# Mutating an antibody Fv against adenovirus E4 ORF4

The target is the Early 4 ORF4 protein of human adenovirus C serotype 2: MVLPALPAPPVCDSQNECVGWLGVAYSAVVDVIRAAAHEGVYIEPEARGRLDALREWIYYNYYTERAKRRDRRRRSVCHARTWFCFRKYDYVRRSIWHDTTTNTISVVSAHSVQ

The starting Fv is: VH: EVQLVESGAEVKKPGSSVKVSCKASGGTSNAYFLSWVRQAPGQGLEWMGRIFVYFGITRYAQKFQGRVTITADESTSTAYMELSSLRSEDTAVYYCARTRFSEEGVKTEYWGQGTTVTVSS VL: QSALTQPASVSGSLGQSVTISCTGTSSDIGDYDFVSWYQQHPGKAPNLMIYDTNRASGVSNRFSGSKSGNTASLTISGLQAEDEADYYCSSFTDNDEEVFGGGTKLTVL

The predicted pose of the binder on its target:
Amino acid sequence: MVLPALPAPPVCDSQNECVGWLGVAYSAVVDVIRAAAHEGVYIEPEARGRLDALREWIYYNYYTERAKRRDRRRRSVCHARTWFCFRKYDYVRRSIWHDTTTNTISVVSAHSVQ
Amino acid sequence: EVQLVESGAEVKKPGSSVKVSCKASGGTSNAYFLSWVRQAPGQGLEWMGRIFVYFGITRYAQKFQGRVTITADESTSTAYMELSSLRSEDTAVYYCARTRFSEEGVKTEYWGQGTTVTVSS
Amino acid sequence: QSALTQPASVSGSLGQSVTISCTGTSSDIGDYDFVSWYQQHPGKAPNLMIYDTNRASGVSNRFSGSKSGNTASLTISGLQAEDEADYYCSSFTDNDEEVFGGGTKLTVL
Repeated sequence: MVLPALPAPPVCDSQNECVGWLGVAYSAVVDVIRAAAHEGVYIEPEARGRLDALREWIYYNYYTERAKRRDRRRRSVCHARTWFCFRKYDYVRRSIWHDTTTNTISVVSAHSVQ
Repeated sequence: EVQLVESGAEVKKPGSSVKVSCKASGGTSNAYFLSWVRQAPGQGLEWMGRIFVYFGITRYAQKFQGRVTITADESTSTAYMELSSLRSEDTAVYYCARTRFSEEGVKTEYWGQGTTVTVSS
Repeated sequence: QSALTQPASVSGSLGQSVTISCTGTSSDIGDYDFVSWYQQHPGKAPNLMIYDTNRASGVSNRFSGSKSGNTASLTISGLQAEDEADYYCSSFTDNDEEVFGGGTKLTVL
């Protein structure tokens, strides 16, 4: 089975849309971890640390920003904090590689990320 | 299995600073928040701030903004809370606590034993 | 002047039930899904009892949490002497700050 990929973050036009995508990003990270466990894919410690950190950090930002949804008219653009969370997500996303030869998820060099 | 051990009691003079340490053991991941909560004698709990250990990102209570600094040293599994410009009303027990966020809820399950800081002249 | 209001004290007799309330003092508090409850005995660190409506590990089923609107409730049934303690609720403000209620002293008669 092909492991689910972490989707690239979209260009959001509003805070409400950006917060919705935090939920999507969180689910994608959970799905990768879950699918790897189900398929017996070994996640190297550094890659596991990044996925665990991303899962916790994204959910924290999703939870705290979701509670502010009633203010969305006054927040017509994505908050800097939410955009910063997407940058962290994208960095980790681009640094993780599933090597099907060894059936292992590992961290790749930032210079080799395409 | 997670334990949080704080540094010993401190007596400080007004205007000085205090730095309390919190050493974590028993865990294998730094993907968590460490919160600092204080309690003045006979008073309730007061949240001071938190750090997400993995990214080193902090959030401070507005009351302490500018006076509190929370840091973590990944290599020693130790976090620190420094409170400057101490006053007598800063006399309190200072707790560190490990907080996890998930769709099941916010769990602050592990607490240090508390560090008594006394500010007097 | 916590954003979370708790009664200063409640009391109950052995074997009875008590409920401790925790009410948000602003609509911003009521938008958060999670309220946690802590028990604190004199001289001890707080102990997590309830996170949202779930019991923490090792907590007796005599403790239960519920939430409706801006009010969370901790119910302790079958009161025992060791339940005599201070109880705190906590949640988050709209500014991503954690807040504790003022605390409730439970006396077991």

The site is a helical surface with an aromatic stretch (Trp57, Tyr59, Tyr60, Tyr63) and nearby basic residues such as Arg66, Lys68, Arg70 and Arg81. Binder residues are marked HC (heavy chain) or LC (light chain), unmarked residues are the target's, and numbering is sequential along each chain. Every structure and outcome here is a prediction, with no binding measurements behind it. Each step mutates the working design, meaning the best so far.

## Step 1: LC p.Asp94Ser

Serine at this CDR-L3 position ranks slightly higher and enters the working design. The aspartate makes a backbone hydrogen bond to Lys68 but sits near Asp71, another acid. Serine only grazes Lys68, while LC Asp31 gains a salt bridge to Arg69. Relief of charge repulsion may outweigh the lost bond.

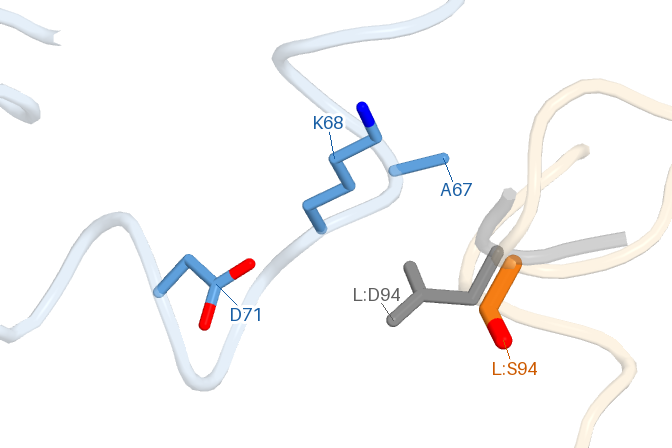
LC p.Asp94Ser beside Ala67, Lys68 and Asp71, with the old side chain gray, the new one orange and target residues blue. In every panel, a dashed line is a polar contact in that particular model; only those that persist from model to model count as bonds in the text.

## Step 2: HC p.Phe55Asn, p.Ile57Val and p.Glu104Asp

Together these rank worse and are dropped. In CDR-H2, HC Phe55 lies against Trp57 and Lys88, whereas asparagine hardly reaches Trp57. HC Val57 keeps isoleucine's contact with Trp57 but loses Phe84. Neither acid at HC 104 engages the target steadily. Thinner hydrophobic packing is a plausible cause.

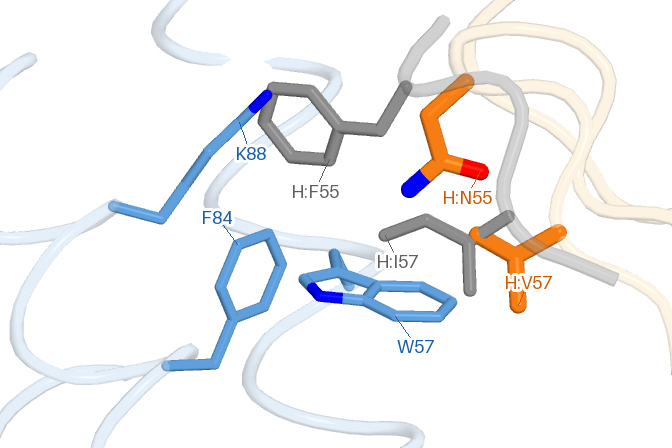
HC p.Ile57Val and p.Phe55Asn with Trp57, Phe84 and Lys88.

## Step 3: HC p.Ala31Asn, p.Phe33Met and p.Phe101Arg

This combination ranks far lower and is discarded. Beforehand, HC Ala31 fits against Asp52 and Ala53, HC Phe33 covers Glu56, Trp57 and Tyr60, and HC Phe101 meets Tyr60 and makes a backbone hydrogen bond to Glu56. The mutant cannot be placed reliably, so blaming the loss of rings around Tyr60 remains a guess.

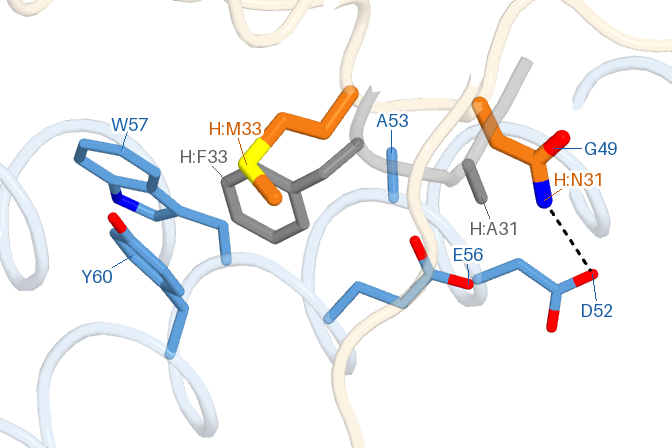
HC p.Ala31Asn and p.Phe33Met with Asp52, Ala53, Glu56, Trp57 and Tyr60.

## Step 4: LC p.Asp31Leu

Predicted affinity is lower with leucine, so aspartate stays. This CDR-L1 acid contacts Ala67 and pairs with Arg69, while leucine has only a backbone hydrogen bond to Arg70. A hydrophobic side chain probably suits this basic edge less well.

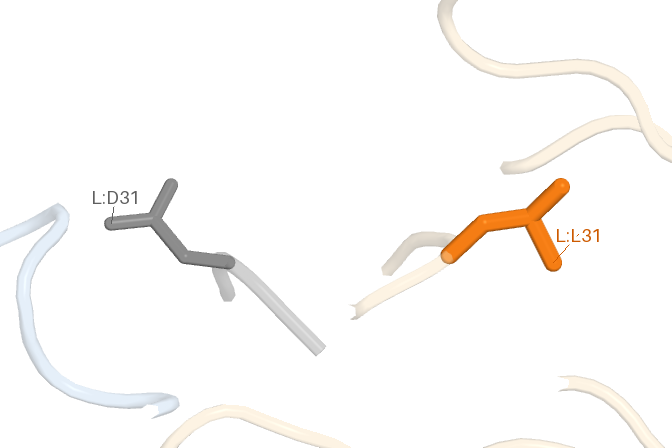
LC p.Asp31Leu, with the old binder overlaid on the new pose and no target residue near enough to draw.

## Step 5: HC p.Phe55Asn

On its own, this asparagine underperforms in silico and is rejected. Packing against Trp57 and Lys88 again shrinks to a faint touch on Trp57, although HC Tyr54 picks up Lys88. The position appears to need a broad ring, and this mutation could suffice to explain step 2.

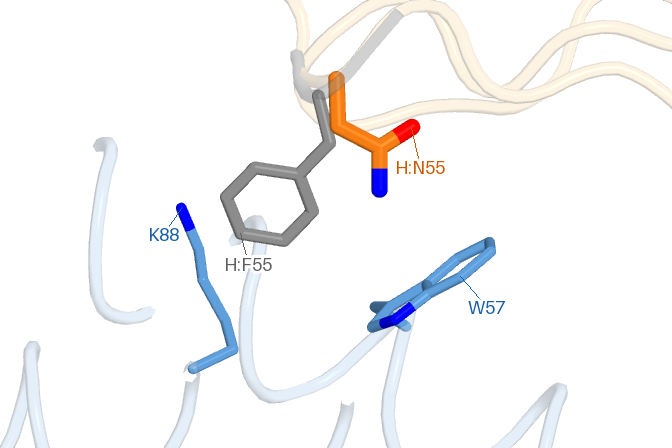
HC p.Phe55Asn with Trp57 and Lys88.

## Step 6: LC p.Asp33Trp

Tryptophan here in CDR-L1 ranks lower and is not kept. It trades a salt bridge with Arg66 for marginal contact with Tyr63, and LC Asp31 loses its bridge to Arg69. The large ring seems to disturb the loop while adding little packing of its own.

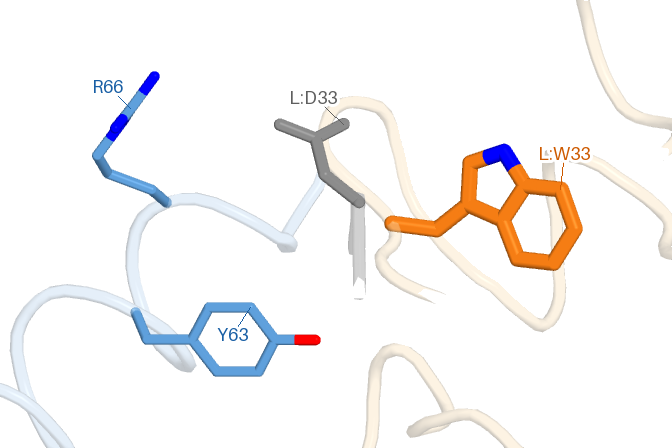
LC p.Asp33Trp with Tyr63 and Arg66.

## Step 7: HC p.Phe52Trp and p.Arg59Trp, LC p.Phe34Gln

The triple mutant ranks far worse, leaving the working design unchanged. HC Phe52 normally rests on Ala53, Glu56 and Trp57, HC Arg59 skims Tyr60, and LC Phe34 lies against Tyr59 and Tyr63. Crowding in CDR-H2 or loss of the CDR-L1 ring could be responsible, but there is no dependable model of the mutant complex.

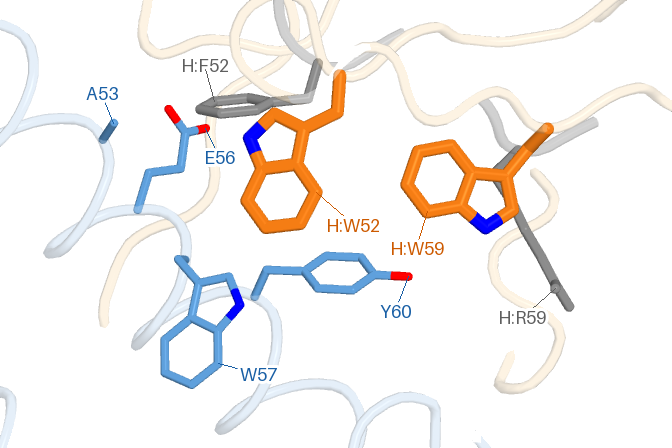
HC p.Phe52Trp and p.Arg59Trp with Ala53, Glu56, Trp57 and Tyr60.

## Step 8: HC p.Glu103Trp

With tryptophan at this CDR-H3 position, the design ranks far lower and is set aside. The glutamate lies against Tyr59, whereas the mutant's placement is too uncertain to assign contacts. Added bulk, lost charge or both may be at fault.

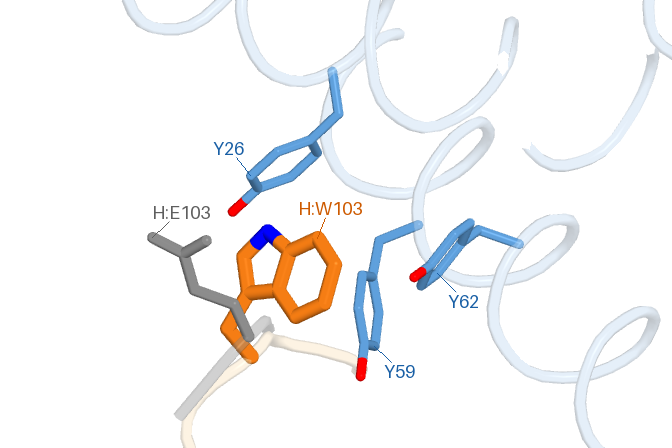
HC p.Glu103Trp with Tyr26, Tyr59 and Tyr62.

## Step 9: LC p.Asp96Trp

Predicted affinity is far lower for this CDR-L3 tryptophan, and it is dropped. Aspartate, though near Glu65, touches Thr64 and forms salt bridges with Lys68 and Arg81. Tryptophan spreads over Tyr63, Thr64, Ala67 and Lys68 and hydrogen-bonds to the Thr64 backbone. Broader contact apparently cannot replace the charge pairing.

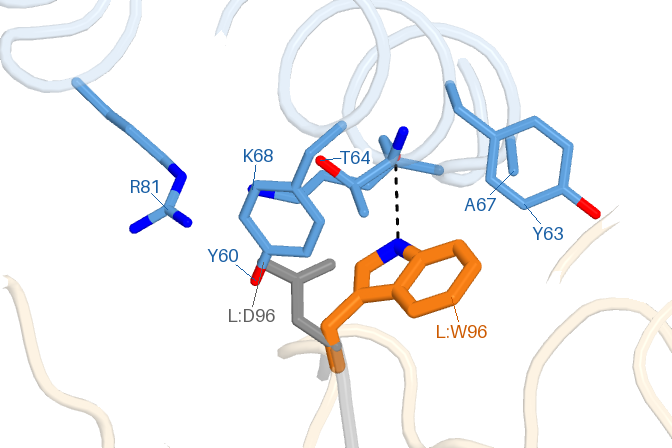
LC p.Asp96Trp with Tyr63, Thr64, Ala67, Lys68 and Arg81.

## Step 10: HC p.Phe55Tyr, p.Thr99Gln and p.Glu109Asp

This set outperforms the working design in silico, and all three mutations carry forward. HC Tyr55 keeps a ring on Trp57 and Lys88 and also reaches Ala53. In CDR-H3, HC 99 only brushes Glu56 before and after, and HC 109 has no stable contact either way. The tyrosine makes the visible difference, but its contribution is not isolated.

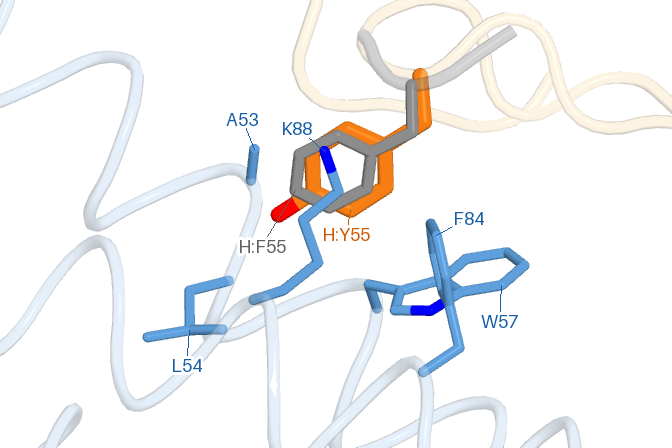
HC p.Phe55Tyr with Ala53, Leu54, Trp57, Phe84 and Lys88.

## Step 11: LC p.Phe92Leu

Leucine ranks about level with phenylalanine and is not adopted at this step. Both side chains reach Tyr63 from CDR-L3, which suggests that an aliphatic surface serves here as well as a ring.

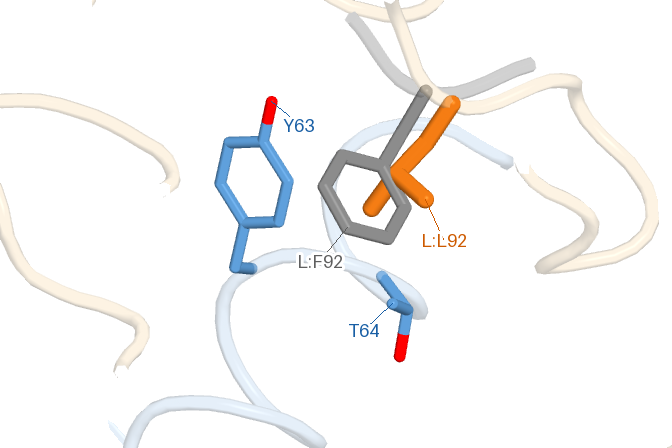
LC p.Phe92Leu with Tyr63 and Thr64.

## Step 12: HC p.Val53Leu and p.Val106Ile, LC p.Phe92Leu

These mutations rank slightly better together, and all join the working design. HC Ile106 in CDR-H3 reaches Tyr63, where valine has no lasting contact. LC Leu92 stays on Tyr63, and HC 53 remains without a steady partner. The added packing may narrowly offset the loss of the HC Arg50 hydrogen bond to Tyr60 and the LC Asp33 bridge to Arg66, though no single mutation can be credited.

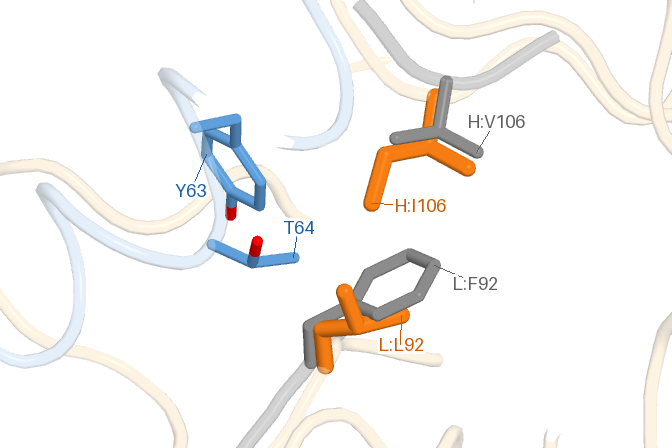
LC p.Phe92Leu and HC p.Val106Ile with Tyr63 and Thr64.

## Step 13: HC p.Glu103Phe

Phenylalanine underperforms by a wide margin in silico, so glutamate remains. In the working design, HC Glu103 lies against Tyr26 and Tyr59, hydrogen-bonds to Tyr26 and forms a salt bridge with Arg34. The ring retains only Tyr59. Taken with step 8, this suggests a need for the carboxylate that aromatic bulk cannot meet.

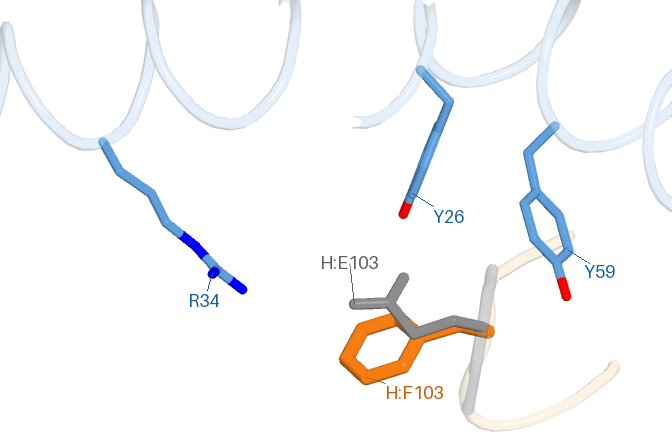
HC p.Glu103Phe with Tyr26, Arg34 and Tyr59.

## Step 14: HC p.Leu53Val and p.Tyr55Phe, LC p.Leu92Phe

Restoring these starting residues ranks worse, and the working design stands. HC Phe55 contacts Trp57 and Lys88 as tyrosine does, HC 53 still has no steady contact, and LC Phe92 meets Tyr63 more lightly than leucine. Elsewhere, HC Glu103 loses Tyr26. The modest changes at the mutated positions do not clearly explain the result.

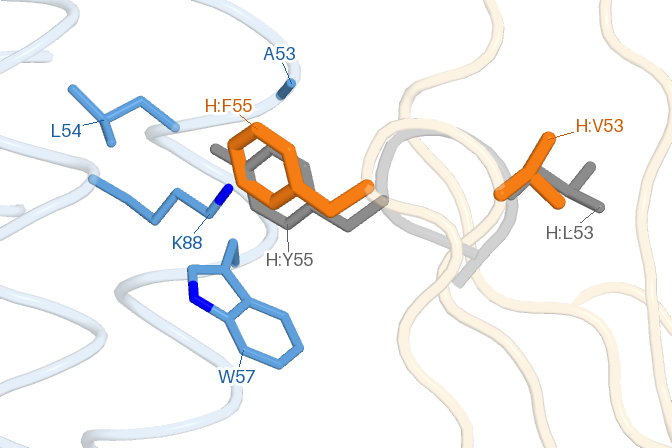
HC p.Tyr55Phe and p.Leu53Val with Ala53, Leu54, Trp57 and Lys88.

## Step 15: HC p.Ile57Val

Predicted affinity is essentially unchanged with valine, and isoleucine is retained. Both branched side chains contact Trp57 and Phe84, so the extra carbon appears dispensable in this background.

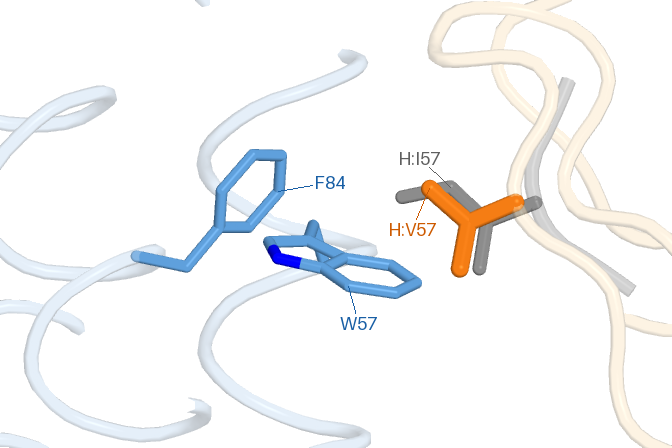
HC p.Ile57Val with Trp57 and Phe84.

## Step 16: HC p.Phe33Met, LC p.Tyr32Glu and p.Asp33Glu

The combination ranks lower and is not kept. HC Met33 holds Trp57 and Tyr60 but loses Glu56. LC Glu32 keeps tyrosine's contact with Arg66 and adds a salt bridge and a backbone hydrogen bond to it. LC Glu33 pairs with Arg70, where aspartate only grazes Tyr63 and Ala67. Losses in the aromatic stretch, including LC Asp96's hold on Tyr60, may outweigh the new charge pairs.

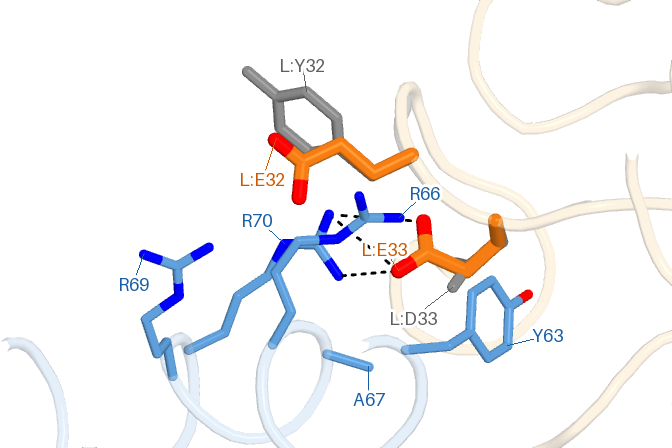
LC p.Tyr32Glu and p.Asp33Glu with Tyr63, Arg66, Ala67, Arg69 and Arg70.

## The resulting design

The best design is that of step 12, which ranks far higher than the start and has a confidently predicted interface. It carries HC p.Val53Leu, p.Phe55Tyr, p.Thr99Gln, p.Val106Ile and p.Glu109Asp, with LC p.Phe92Leu and p.Asp94Ser.

Its sequence is: VH: EVQLVESGAEVKKPGSSVKVSCKASGGTSNAYFLSWVRQAPGQGLEWMGRIFLYYGITRYAQKFQGRVTITADESTSTAYMELSSLRSEDTAVYYCARQRFSEEGIKTDYWGQGTTVTVSS VL: QSALTQPASVSGSLGQSVTISCTGTSSDIGDYDFVSWYQQHPGKAPNLMIYDTNRASGVSNRFSGSKSGNTASLTISGLQAEDEADYYCSSLTSNDEEVFGGGTKLTVL

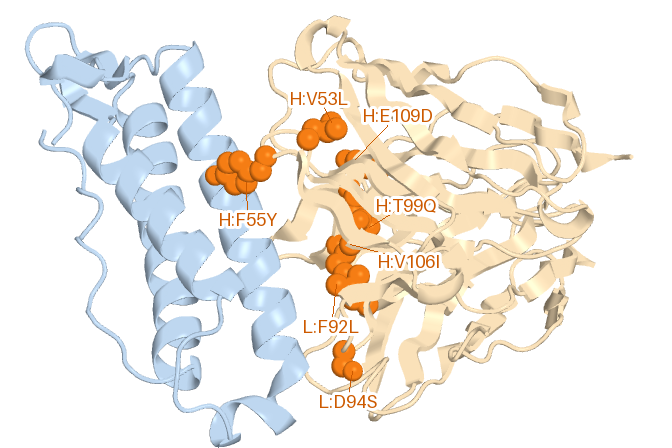
The whole final complex, with the target pale blue, the binder pale orange and side chains that differ from the start as orange spheres.

## What this target wants from a binder

The predictions favor rings over the target's aromatic stretch: HC Phe33, HC Phe52 and HC Phe101 around Trp57 and Tyr60, and LC Phe34 on Tyr59 and Tyr63, although these are tested only in combinations. HC 55 favors a ring against Trp57 and Lys88, possibly tyrosine over phenylalanine. Aliphatic side chains suffice at HC 57, and at HC 106 and LC 92 beside Tyr63.

Acids are favored where they have specific partners, above all HC Glu103 with Arg34 and Tyr26, and LC Asp96 with Arg81. Aspartate is also preferred to the hydrophobic replacements tried at LC 31 and LC 33, while neutral serine does slightly better at LC 94, near Asp71.

The predictions argue against replacing the key acids with large aromatics, putting asparagine at HC 55, or assuming that extra contacts mean a better design.